# Mutating a helical minibinder against a fungal DRBM domain-containing protein

A tyrosine in a loop, offering both an aromatic face and a hydroxyl group, was the most distinctive residue of the site studied here. It belonged to a DRBM domain-containing protein from leotiomyceta, whose sequence as used may represent a single domain. The rest of the site came mainly from two helices and the loops following them. Nothing was measured: the structures and outcomes alike were computed predictions.

Target sequence: MAYKSSSSSSSKQAAPATPWQDRLKQTCRELQVQEPTFQLVSDRRGGRTAWSSKVTVYGTELSARFWYDGKNTNNAKEDAAEVALTWLNSGASSPSTSRGGW

Starting binder, 68 residues: QKEEEEEEEEEAEEEMIRFLIRIAIRLASYIRRNAGRMNRGEAQRAYRRIRRIIRRLRRRLRRRRRAA

The predicted pose of the binder on its target:
Amino acid sequence: MAYKSSSSSSSKQAAPATPWQDRLKQTCRELQVQEPTFQLVSDRRGGRTAWSSKVTVYGTELSARFWYDGKNTNNAKEDAAEVALTWLNSGASSPSTSRGGW
Amino acid sequence: QKEEEEEEEEEAEEEMIRFLIRIAIRLASYIRRNAGRMNRGEAQRAYRRIRRIIRRLRRRLRRRRRAA
């Protein structure tokens, strides 16, 4: 009998998952370089708006691979962050030894 | 130990340190390849800084292995 059910805070606000953004930010912080700067871009066709993102890392601007719905701009930033980490991991512009995108 | 969560956290942290070392090595190579586009003194200082960071990360990794 001595229990109290509480309905408050039953739903925790779910932050969007940002594993690639977090890893990129941590990488820049640990290496003591400027934090990444993300820049959302949009393209409108026939009343629909598609979103992508750019990210600037160590003076190099990189673009996400895909275009996303307006509900998914976090996915655009995650895409850009993954591209940036892949670029860093590949030696920062190895052309013929790079895998075809990462 | 009591929970797999602690073991998983230790493995994840070790993986992160190894990842950072890998990226730092590649950034050092990037700086060397692109030194001609930079002020040479700044490129040399940036290269030395990143090499110091690599040594610190390797030392961190060794300490974790001993503690584990």
């Amino acid at each position: 009998m001595a229990y109290k059910s509480s309905s408050s805070s039953s739903s925790k606000q779910a932050a969007p998952a940002t594993p690639w953004q977090d890893r990129l930010k941590q990488t820049c912080r640990e290496l003591q370089v400027q934090e990444p700067t993300f820049q959302l871009v949009s393209d409108r066709r026939g009343g629909r708006t598609a979103w992508s993102s750019k990210v600037t890392v160590y003076g190099t601007e990189l673009s996400a691979r895909f275009w996303y719905d307006g509900k998914n701009t976090n996915n655009a930033k995650e895409d850009a962050a993954e591209v940036a980490l892949t670029w860093l991991n590949s030696g920062a512009s190895s052309p013929s030894t790079s895998r075809g995108g990462w | 130990q009591k929970e797999e969560e602690e073991e998983e956290e230790e493995e994840a942290e070790e993986e992160m340190i190894r990842f950072l070392i890998r990226i730092a090595i590649r950034l050092a190579s990037y700086i060397r390849r692109n030194a001609g586009r930079m002020n040479r003194g700044e490129a040399q200082r940036a290269y030395r800084r990143i090499r110091r960071i690599i040594r610190r990360l390797r030392r961190r990794l060794r300490r974790r292995r001993r503690a584990a």

The binder's first helix ran from target Arg23, Thr27 and Glu30, past Leu31, Leu88 and Asn89, to Tyr58 and Trp87. Its second helix added packing against target Leu31 and Gln32 and a salt bridge to Glu30. Each round introduced mutations into the best binder so far, called the parent, and was judged against it.

## Round 1: Leu20Asn/Arg22Asn/Ile31Leu

After Leu20Asn/Arg22Asn/Ile31Leu, the binder showed a loss in predicted affinity, and the parent was kept. Binder Asn20 replaced packing on target Thr27 with a hydrogen bond, while Asn22 lost the arginine's hydrogen bond to target Asn89. Binder Leu31 still lay against target Tyr58. Other first-helix contacts also disappeared, suggesting that the short polar side chains seated the helix less well.

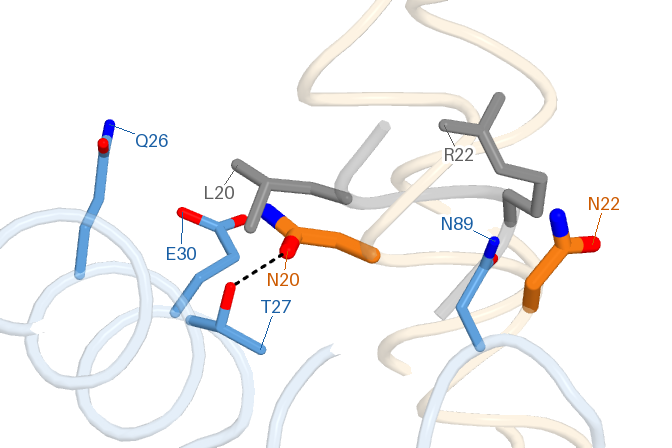
Leu20Asn/Arg22Asn, with old side chains in gray, new ones in orange, and target Gln26, Thr27, Glu30 and Asn89 in blue. Only one of the repeated predictions is pictured each time, with dashes for its possible hydrogen bonds; the description keeps to bonds found in a majority of the models.

## Round 2: Leu20Gln/Arg26Tyr/Tyr30Trp

Predicted affinity for Leu20Gln/Arg26Tyr/Tyr30Trp was severely compromised, and the variant was dropped. In the parent, binder Leu20 covered target Thr27 and Glu30, Arg26 bonded to the backbone of target Asn89, and Tyr30 rested on target Tyr58, Trp87 and Ala92. The variant could not be placed reliably on the target, so its contacts offered no explanation.

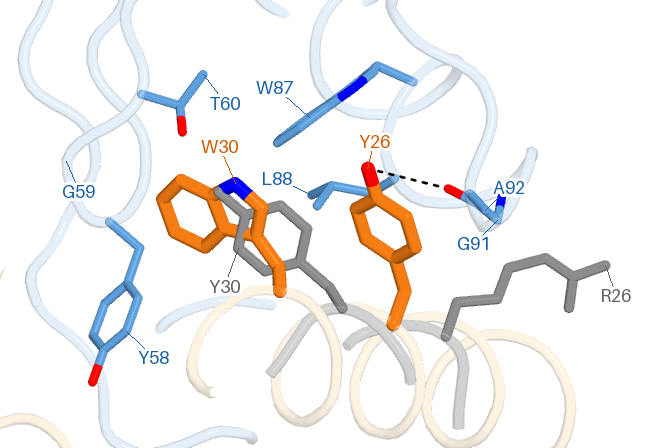
Arg26Tyr/Tyr30Trp near target Tyr58, Thr60, Trp87, Leu88 and Ala92.

## Round 3: Glu14Ala/Leu20Tyr/Arg26Asn

For Glu14Ala/Leu20Tyr/Arg26Asn, binding was expected to rise, and the variant became the parent. Binder Tyr20 took over the leucine's packing on target Thr27 and Glu30. Binder Asn26 hydrogen-bonded to the backbone of both target Leu88 and Asn89, where arginine had bonded only to the latter. A short amide suits the exposed backbone at a helix end, although its contribution was not isolated. Binder position 14 made no lasting contact in either form.

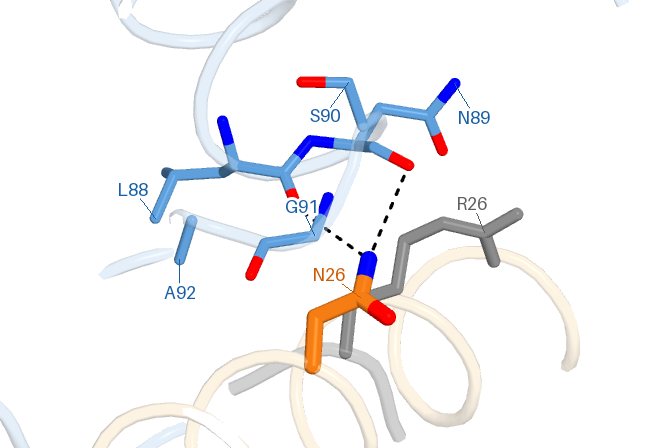
Arg26Asn beside the target segment from Leu88 to Ala92.

## Round 4: Phe19Val/Arg22Gly/Leu27Gln

Bearing Phe19Val/Arg22Gly/Leu27Gln, the binder was predicted to bind far less strongly, and the parent stood. Binder Phe19 had leaned on target Arg23, Arg22 had grazed target Asn89, and Leu27 had packed against target Tyr58 and Leu88. No dependable arrangement of the new complex emerged. Loss of nonpolar surface and a helix-loosening glycine were plausible but unconfirmed causes.

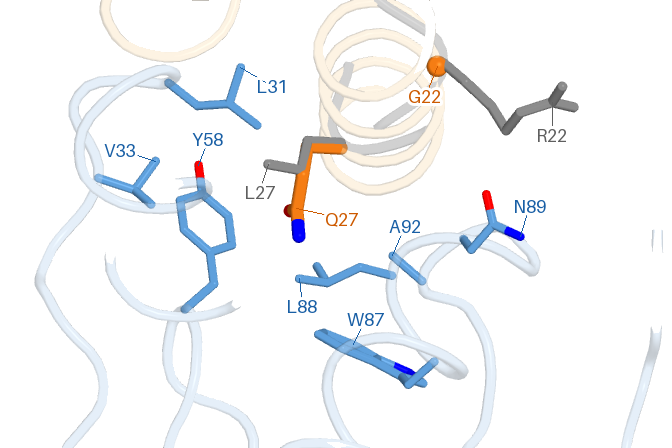
Leu27Gln/Arg22Gly, with the variant superimposed on the parent's pose, near target Leu31, Tyr58, Leu88 and Asn89.

## Round 5: Glu6Arg/Ala46Glu

The Glu6Arg/Ala46Glu mutations enhanced predicted affinity and were carried forward. On the binder's second helix, Ala46 had scarcely reached target Tyr58, whereas Glu46 packed against it and formed a hydrogen bond, as a carboxylate readily does with a phenolic hydroxyl. Binder Arg49 also gained bonds to the backbone of target Leu31 and Gln32. Binder position 6 stayed out of steady contact, making Glu46 the likelier, though unproven, contributor.

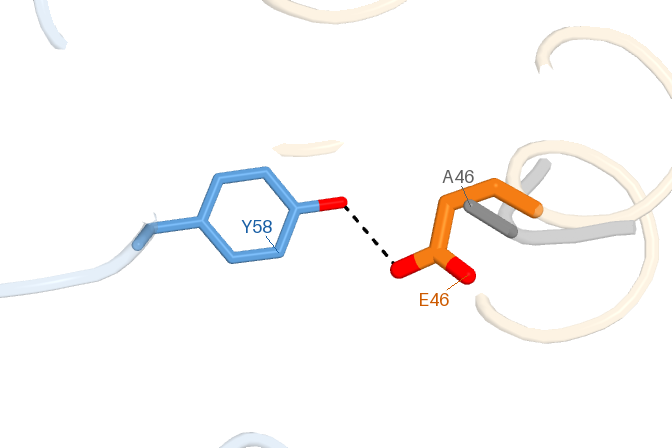
Ala46Glu next to target Tyr58.

## Round 6: Tyr20Phe/Arg49His/Leu57Met

With Tyr20Phe/Arg49His/Leu57Met, computed affinity was diminished versus the parent, which was retained. Binder Phe20 kept the tyrosine's packing on target Gln26, Thr27 and Glu30, His49 kept both backbone hydrogen bonds, and Met57 made fuller contact with target Glu30. Elsewhere, binder Phe19 and Glu46 lost packing on target Leu85 and Tyr58, respectively. The contacts at the mutated positions did not account for the decline.

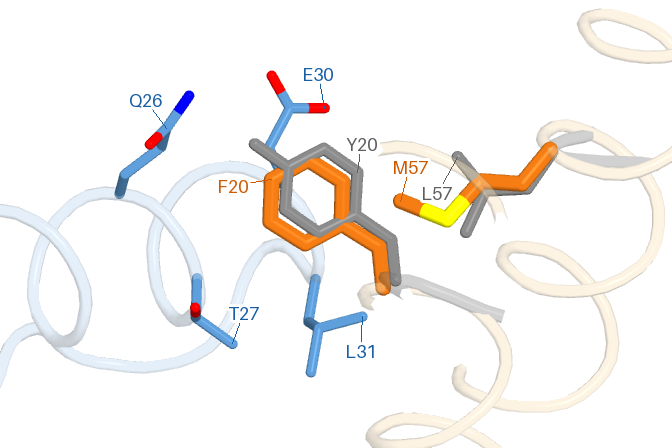
Tyr20Phe/Leu57Met, with the parent superimposed on the new pose, near target Gln26, Thr27, Glu30 and Leu31.

## Round 7: Glu7Ala/Phe19Met/Ile31Val

After Glu7Ala/Phe19Met/Ile31Val, predicted affinity was about level with the parent's, and the mutations were not adopted. Binder Phe19 had packed against target Arg23, Leu85 and Asn89, but Met19 only brushed target Thr27 and Asn89. Binder Val31 met target Tyr58 more fully than isoleucine had, so a loss and a gain may have cancelled. Binder position 7 had no persistent partner.

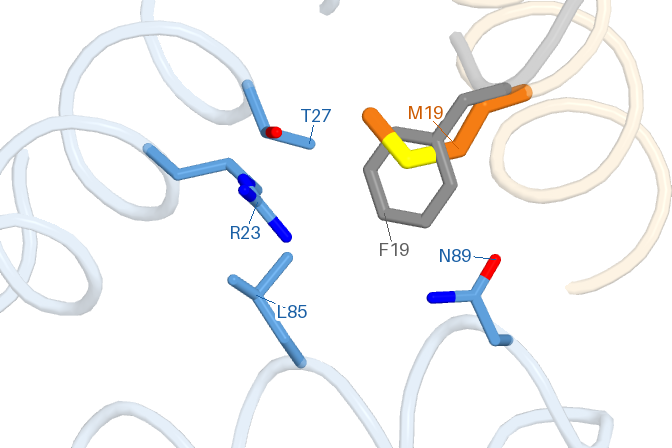
Phe19Met among target Arg23, Thr27, Leu85 and Asn89.

## Round 8: Phe19Trp/Tyr20Ser/Leu57Glu

Modelled affinity for Phe19Trp/Tyr20Ser/Leu57Glu was heavily compromised, leaving the parent in place. Binder Trp19 still packed against target Leu85 and Asn89 and added a hydrogen bond to Thr27. However, binder Ser20 gave up the tyrosine's broad contact with the target helix, and Glu57 brought a negative charge close to target Glu30. Lost packing and repulsion probably outweighed the new bond.

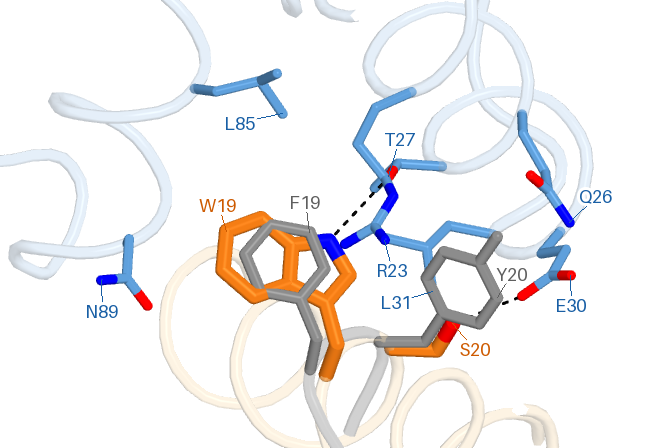
Phe19Trp/Tyr20Ser facing target Arg23, Thr27, Glu30, Leu85 and Asn89.

## Round 9: Ile23Val/Ala24Gly/Tyr30Phe

For Ile23Val/Ala24Gly/Tyr30Phe, binding was expected to strengthen, and this design became the parent. Binder Phe30 added target Trp87 to the contacts that tyrosine had made with Tyr58 and Ala92, perhaps because a ring without a hydroxyl settled better on this largely nonpolar patch. Binder Val23 kept target Thr27, Leu31 and Leu88 but released Asn89, while Gly24, like alanine, only skimmed target Leu31. The three effects were not separated.

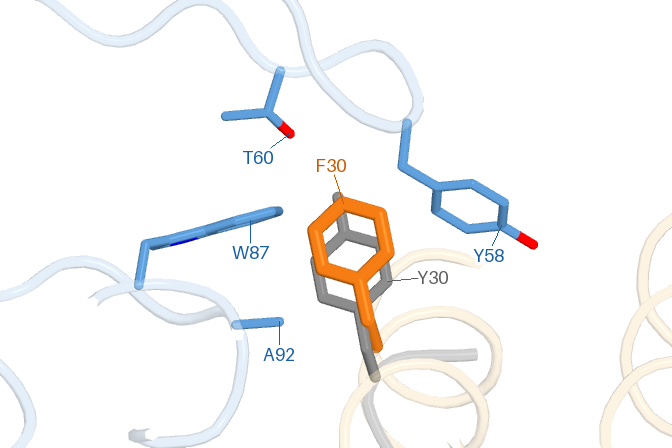
Tyr30Phe with target Tyr58, Thr60, Trp87 and Ala92.

## Round 10: Gln44Arg/Arg49Lys/Ile50Phe

Bearing Gln44Arg/Arg49Lys/Ile50Phe, the binder had roughly unchanged predicted strength and did not replace the parent. Binder Phe50 packed against target Leu31, Val33 and Tyr58, which isoleucine had hardly reached, yet the added contact brought no net benefit. Binder Lys49 preserved the bond to the backbone of target Gln32, and position 44 remained unengaged.

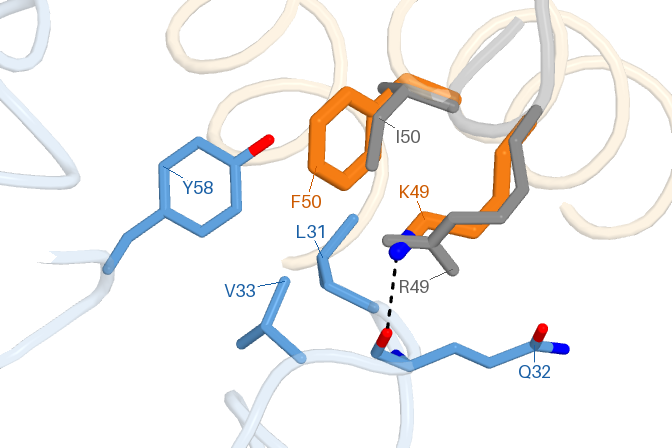
Ile50Phe/Arg49Lys beside target Leu31, Gln32, Val33 and Tyr58.

## Round 11: Glu13Ala/Arg48Asn

The Glu13Ala/Arg48Asn mutations were essentially neutral for predicted affinity and were not kept. These binder positions, one on each helix, had no steady contact with the target before or after, consistent with their tolerance of a lost charge.

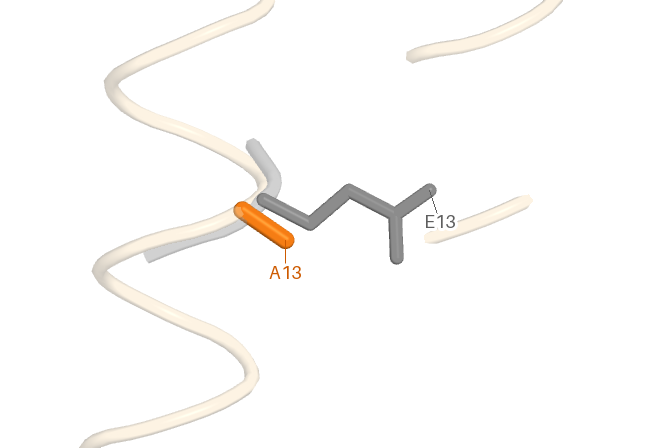
Glu13Ala, with no target residue near enough to be drawn.

## Round 12: Arg49Lys/Ala68Gln

With Arg49Lys/Ala68Gln, computed affinity was approximately retained, and the parent stayed. Binder Lys49 again stood in for arginine as a hydrogen-bond donor to the backbone of target Gln32, and the terminal residue 68 found no stable partner in either form. Binder Glu46 lost its packing on target Tyr58 without evident cost.

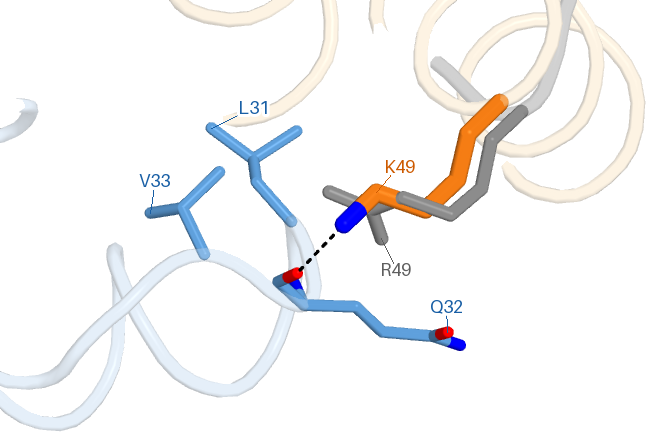
Arg49Lys near target Leu31, Gln32 and Val33.

## Round 13: Asn26His/Phe30Leu

After Asn26His/Phe30Leu, the binder lost predicted affinity and was set aside. Binder His26 kept the backbone bond to target Leu88 but not the one to Asn89. Binder Leu30 met target Trp87 and Ser93, losing Tyr58 and Ala92, and binder Arg33 lost its bonds to the backbone of target Gly91 and Ala92. Together the mutations seemed to loosen the hold on this helix end and loop.

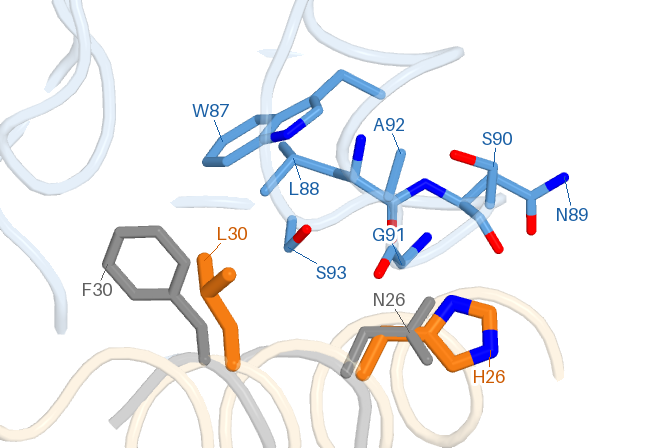
Asn26His/Phe30Leu along the target segment from Trp87 to Ser93.

## Round 14: Phe19Ile/Tyr20His/Arg60Leu

For Phe19Ile/Tyr20His/Arg60Leu, binding was expected to fall, so the parent was kept. Binder Phe19 had covered target Thr27, Leu85 and Asn89, whereas Ile19 merely grazed the last. Binder His20 maintained packing on target Thr27 and Glu30 and added Gln26, but the uncharged Leu60 could not form the salt bridge to target Glu30. Either loss, or both, could have explained the result.

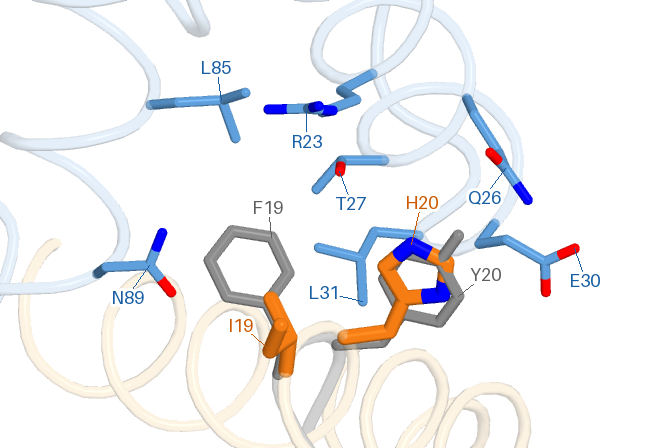
Tyr20His/Phe19Ile near target Gln26, Thr27, Glu30, Leu85 and Asn89.

## Round 15: Leu27Phe/Glu46Leu/Ile50Trp

Bearing Leu27Phe/Glu46Leu/Ile50Trp, the binder was modelled as binding less strongly and was discarded. Binder Leu46 surrendered the glutamate's hydrogen bond to target Tyr58, although Trp50 supplied another, along with new packing. Binder Phe27 exchanged target Leu31 for Leu88, and binder Phe30 lost its packing on target Tyr58 and Trp87. Two added rings around that tyrosine may have crowded out the existing one.

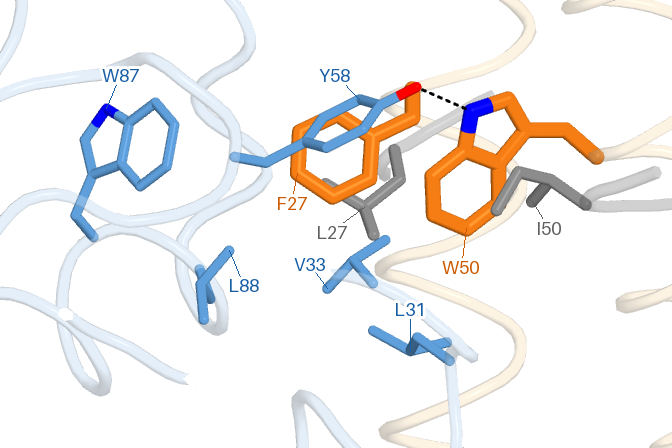
Leu27Phe/Ile50Trp around target Leu31, Val33, Tyr58, Trp87 and Leu88.

## Round 16: Phe19Leu/Phe30Ile/Arg49Glu

The Phe19Leu/Phe30Ile/Arg49Glu mutations reduced predicted affinity and were not carried forward. Binder Leu19 made only glancing contacts where the ring had packed, and Ile30 no longer reached target Tyr58. Binder Glu49, lacking a side-chain donor, lost the bond to the backbone of target Gln32. As in round 13, removal of the ring at binder position 30 coincided with loss of both bonds from binder Arg33 to the target loop.

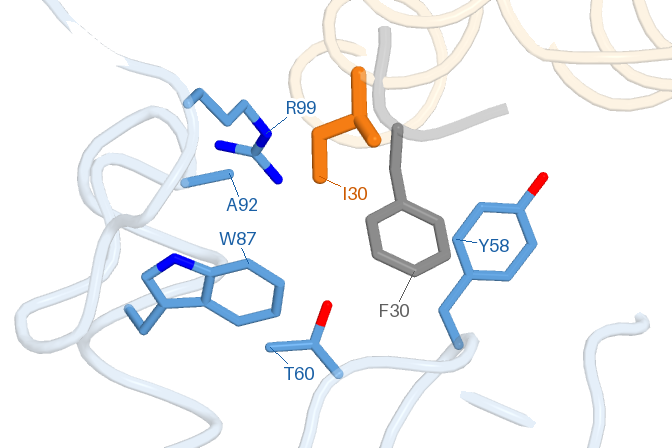
Phe30Ile with target Tyr58, Thr60, Trp87, Ala92 and Arg99.

## Round 17: Gly24Ala/Phe30Trp/Arg49Phe

With Gly24Ala/Phe30Trp/Arg49Phe, computed affinity was greatly diminished, and the parent remained. Binder Trp30 had the same packing partners as phenylalanine, and Ala24 still only skimmed target Leu31. Binder Phe49 lay against target Gln32 instead of bonding to its backbone. These modest differences did not explain so large a fall, although the other variant carrying Trp30 had also fared very poorly.

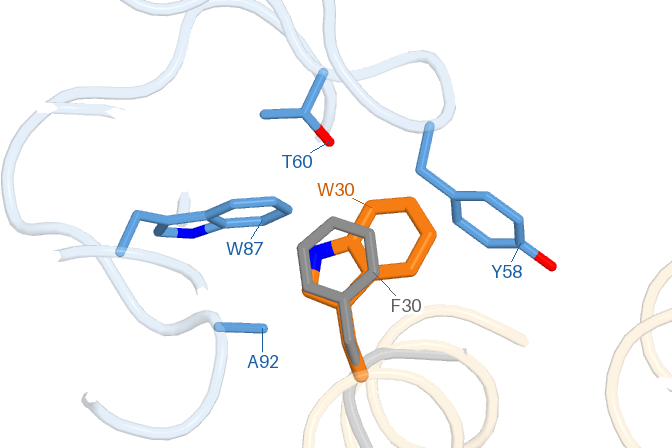
Phe30Trp, with the parent superimposed on the new pose, near target Tyr58, Thr60, Trp87 and Ala92.

## The resulting design and the target's preferences

The best design was that of round 9, which carried Glu6Arg/Glu14Ala/Leu20Tyr/Ile23Val/Ala24Gly/Arg26Asn/Tyr30Phe/Ala46Glu. Its interface was modelled with confidence, and it was predicted to bind far better than the starting binder.

Final sequence: QKEEEREEEEEAEAEMIRFYIRVGINLASFIRRNAGRMNRGEAQREYRRIRRIIRRLRRRLRRRRRAA

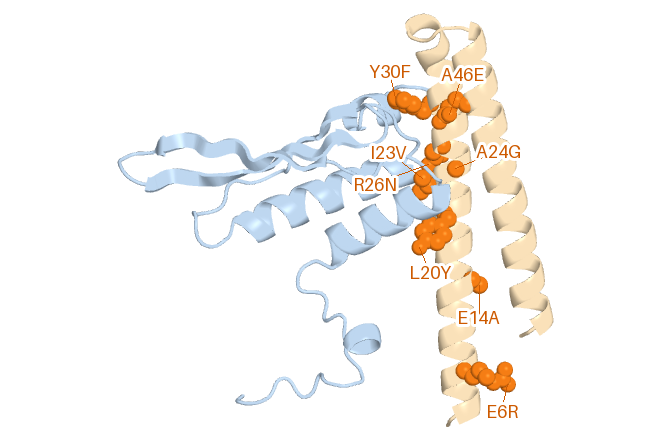
The whole final complex, with the target in pale blue, the binder in pale orange and side chains that differ from the start as orange spheres.

Because mutations always came in groups, preferences at single positions remained inferences. On the binder's first helix, the predictions favored a largely nonpolar face: Phe19 against target Thr27, Leu85 and Asn89, Tyr20 against target Thr27 and Glu30, the aliphatic Val23 and Leu27 around target Leu31, and Phe30 across target Tyr58, Trp87 and Ala92. Isoleucine or valine appeared adequate at binder position 31.

Around this face they favored polar side chains, several directed at the target's backbone: a short amide at binder position 26 for target Leu88 and Asn89, Arg33 for target Gly91 and Ala92, and arginine or lysine at position 49 for target Gln32. Binder Arg22, Glu46 and Arg60 completed the interface by pairing with target Asn89, Tyr58 and Glu30, respectively.

The predictions disfavored designs with a branched aliphatic residue at binder position 19, a small or amide side chain at 20, tryptophan or an aliphatic residue at 30, or no hydrogen-bond donor at 49. They also weighed against designs that placed an acid beside target Glu30, removed its salt bridge, or added two bulky rings at once around target Tyr58.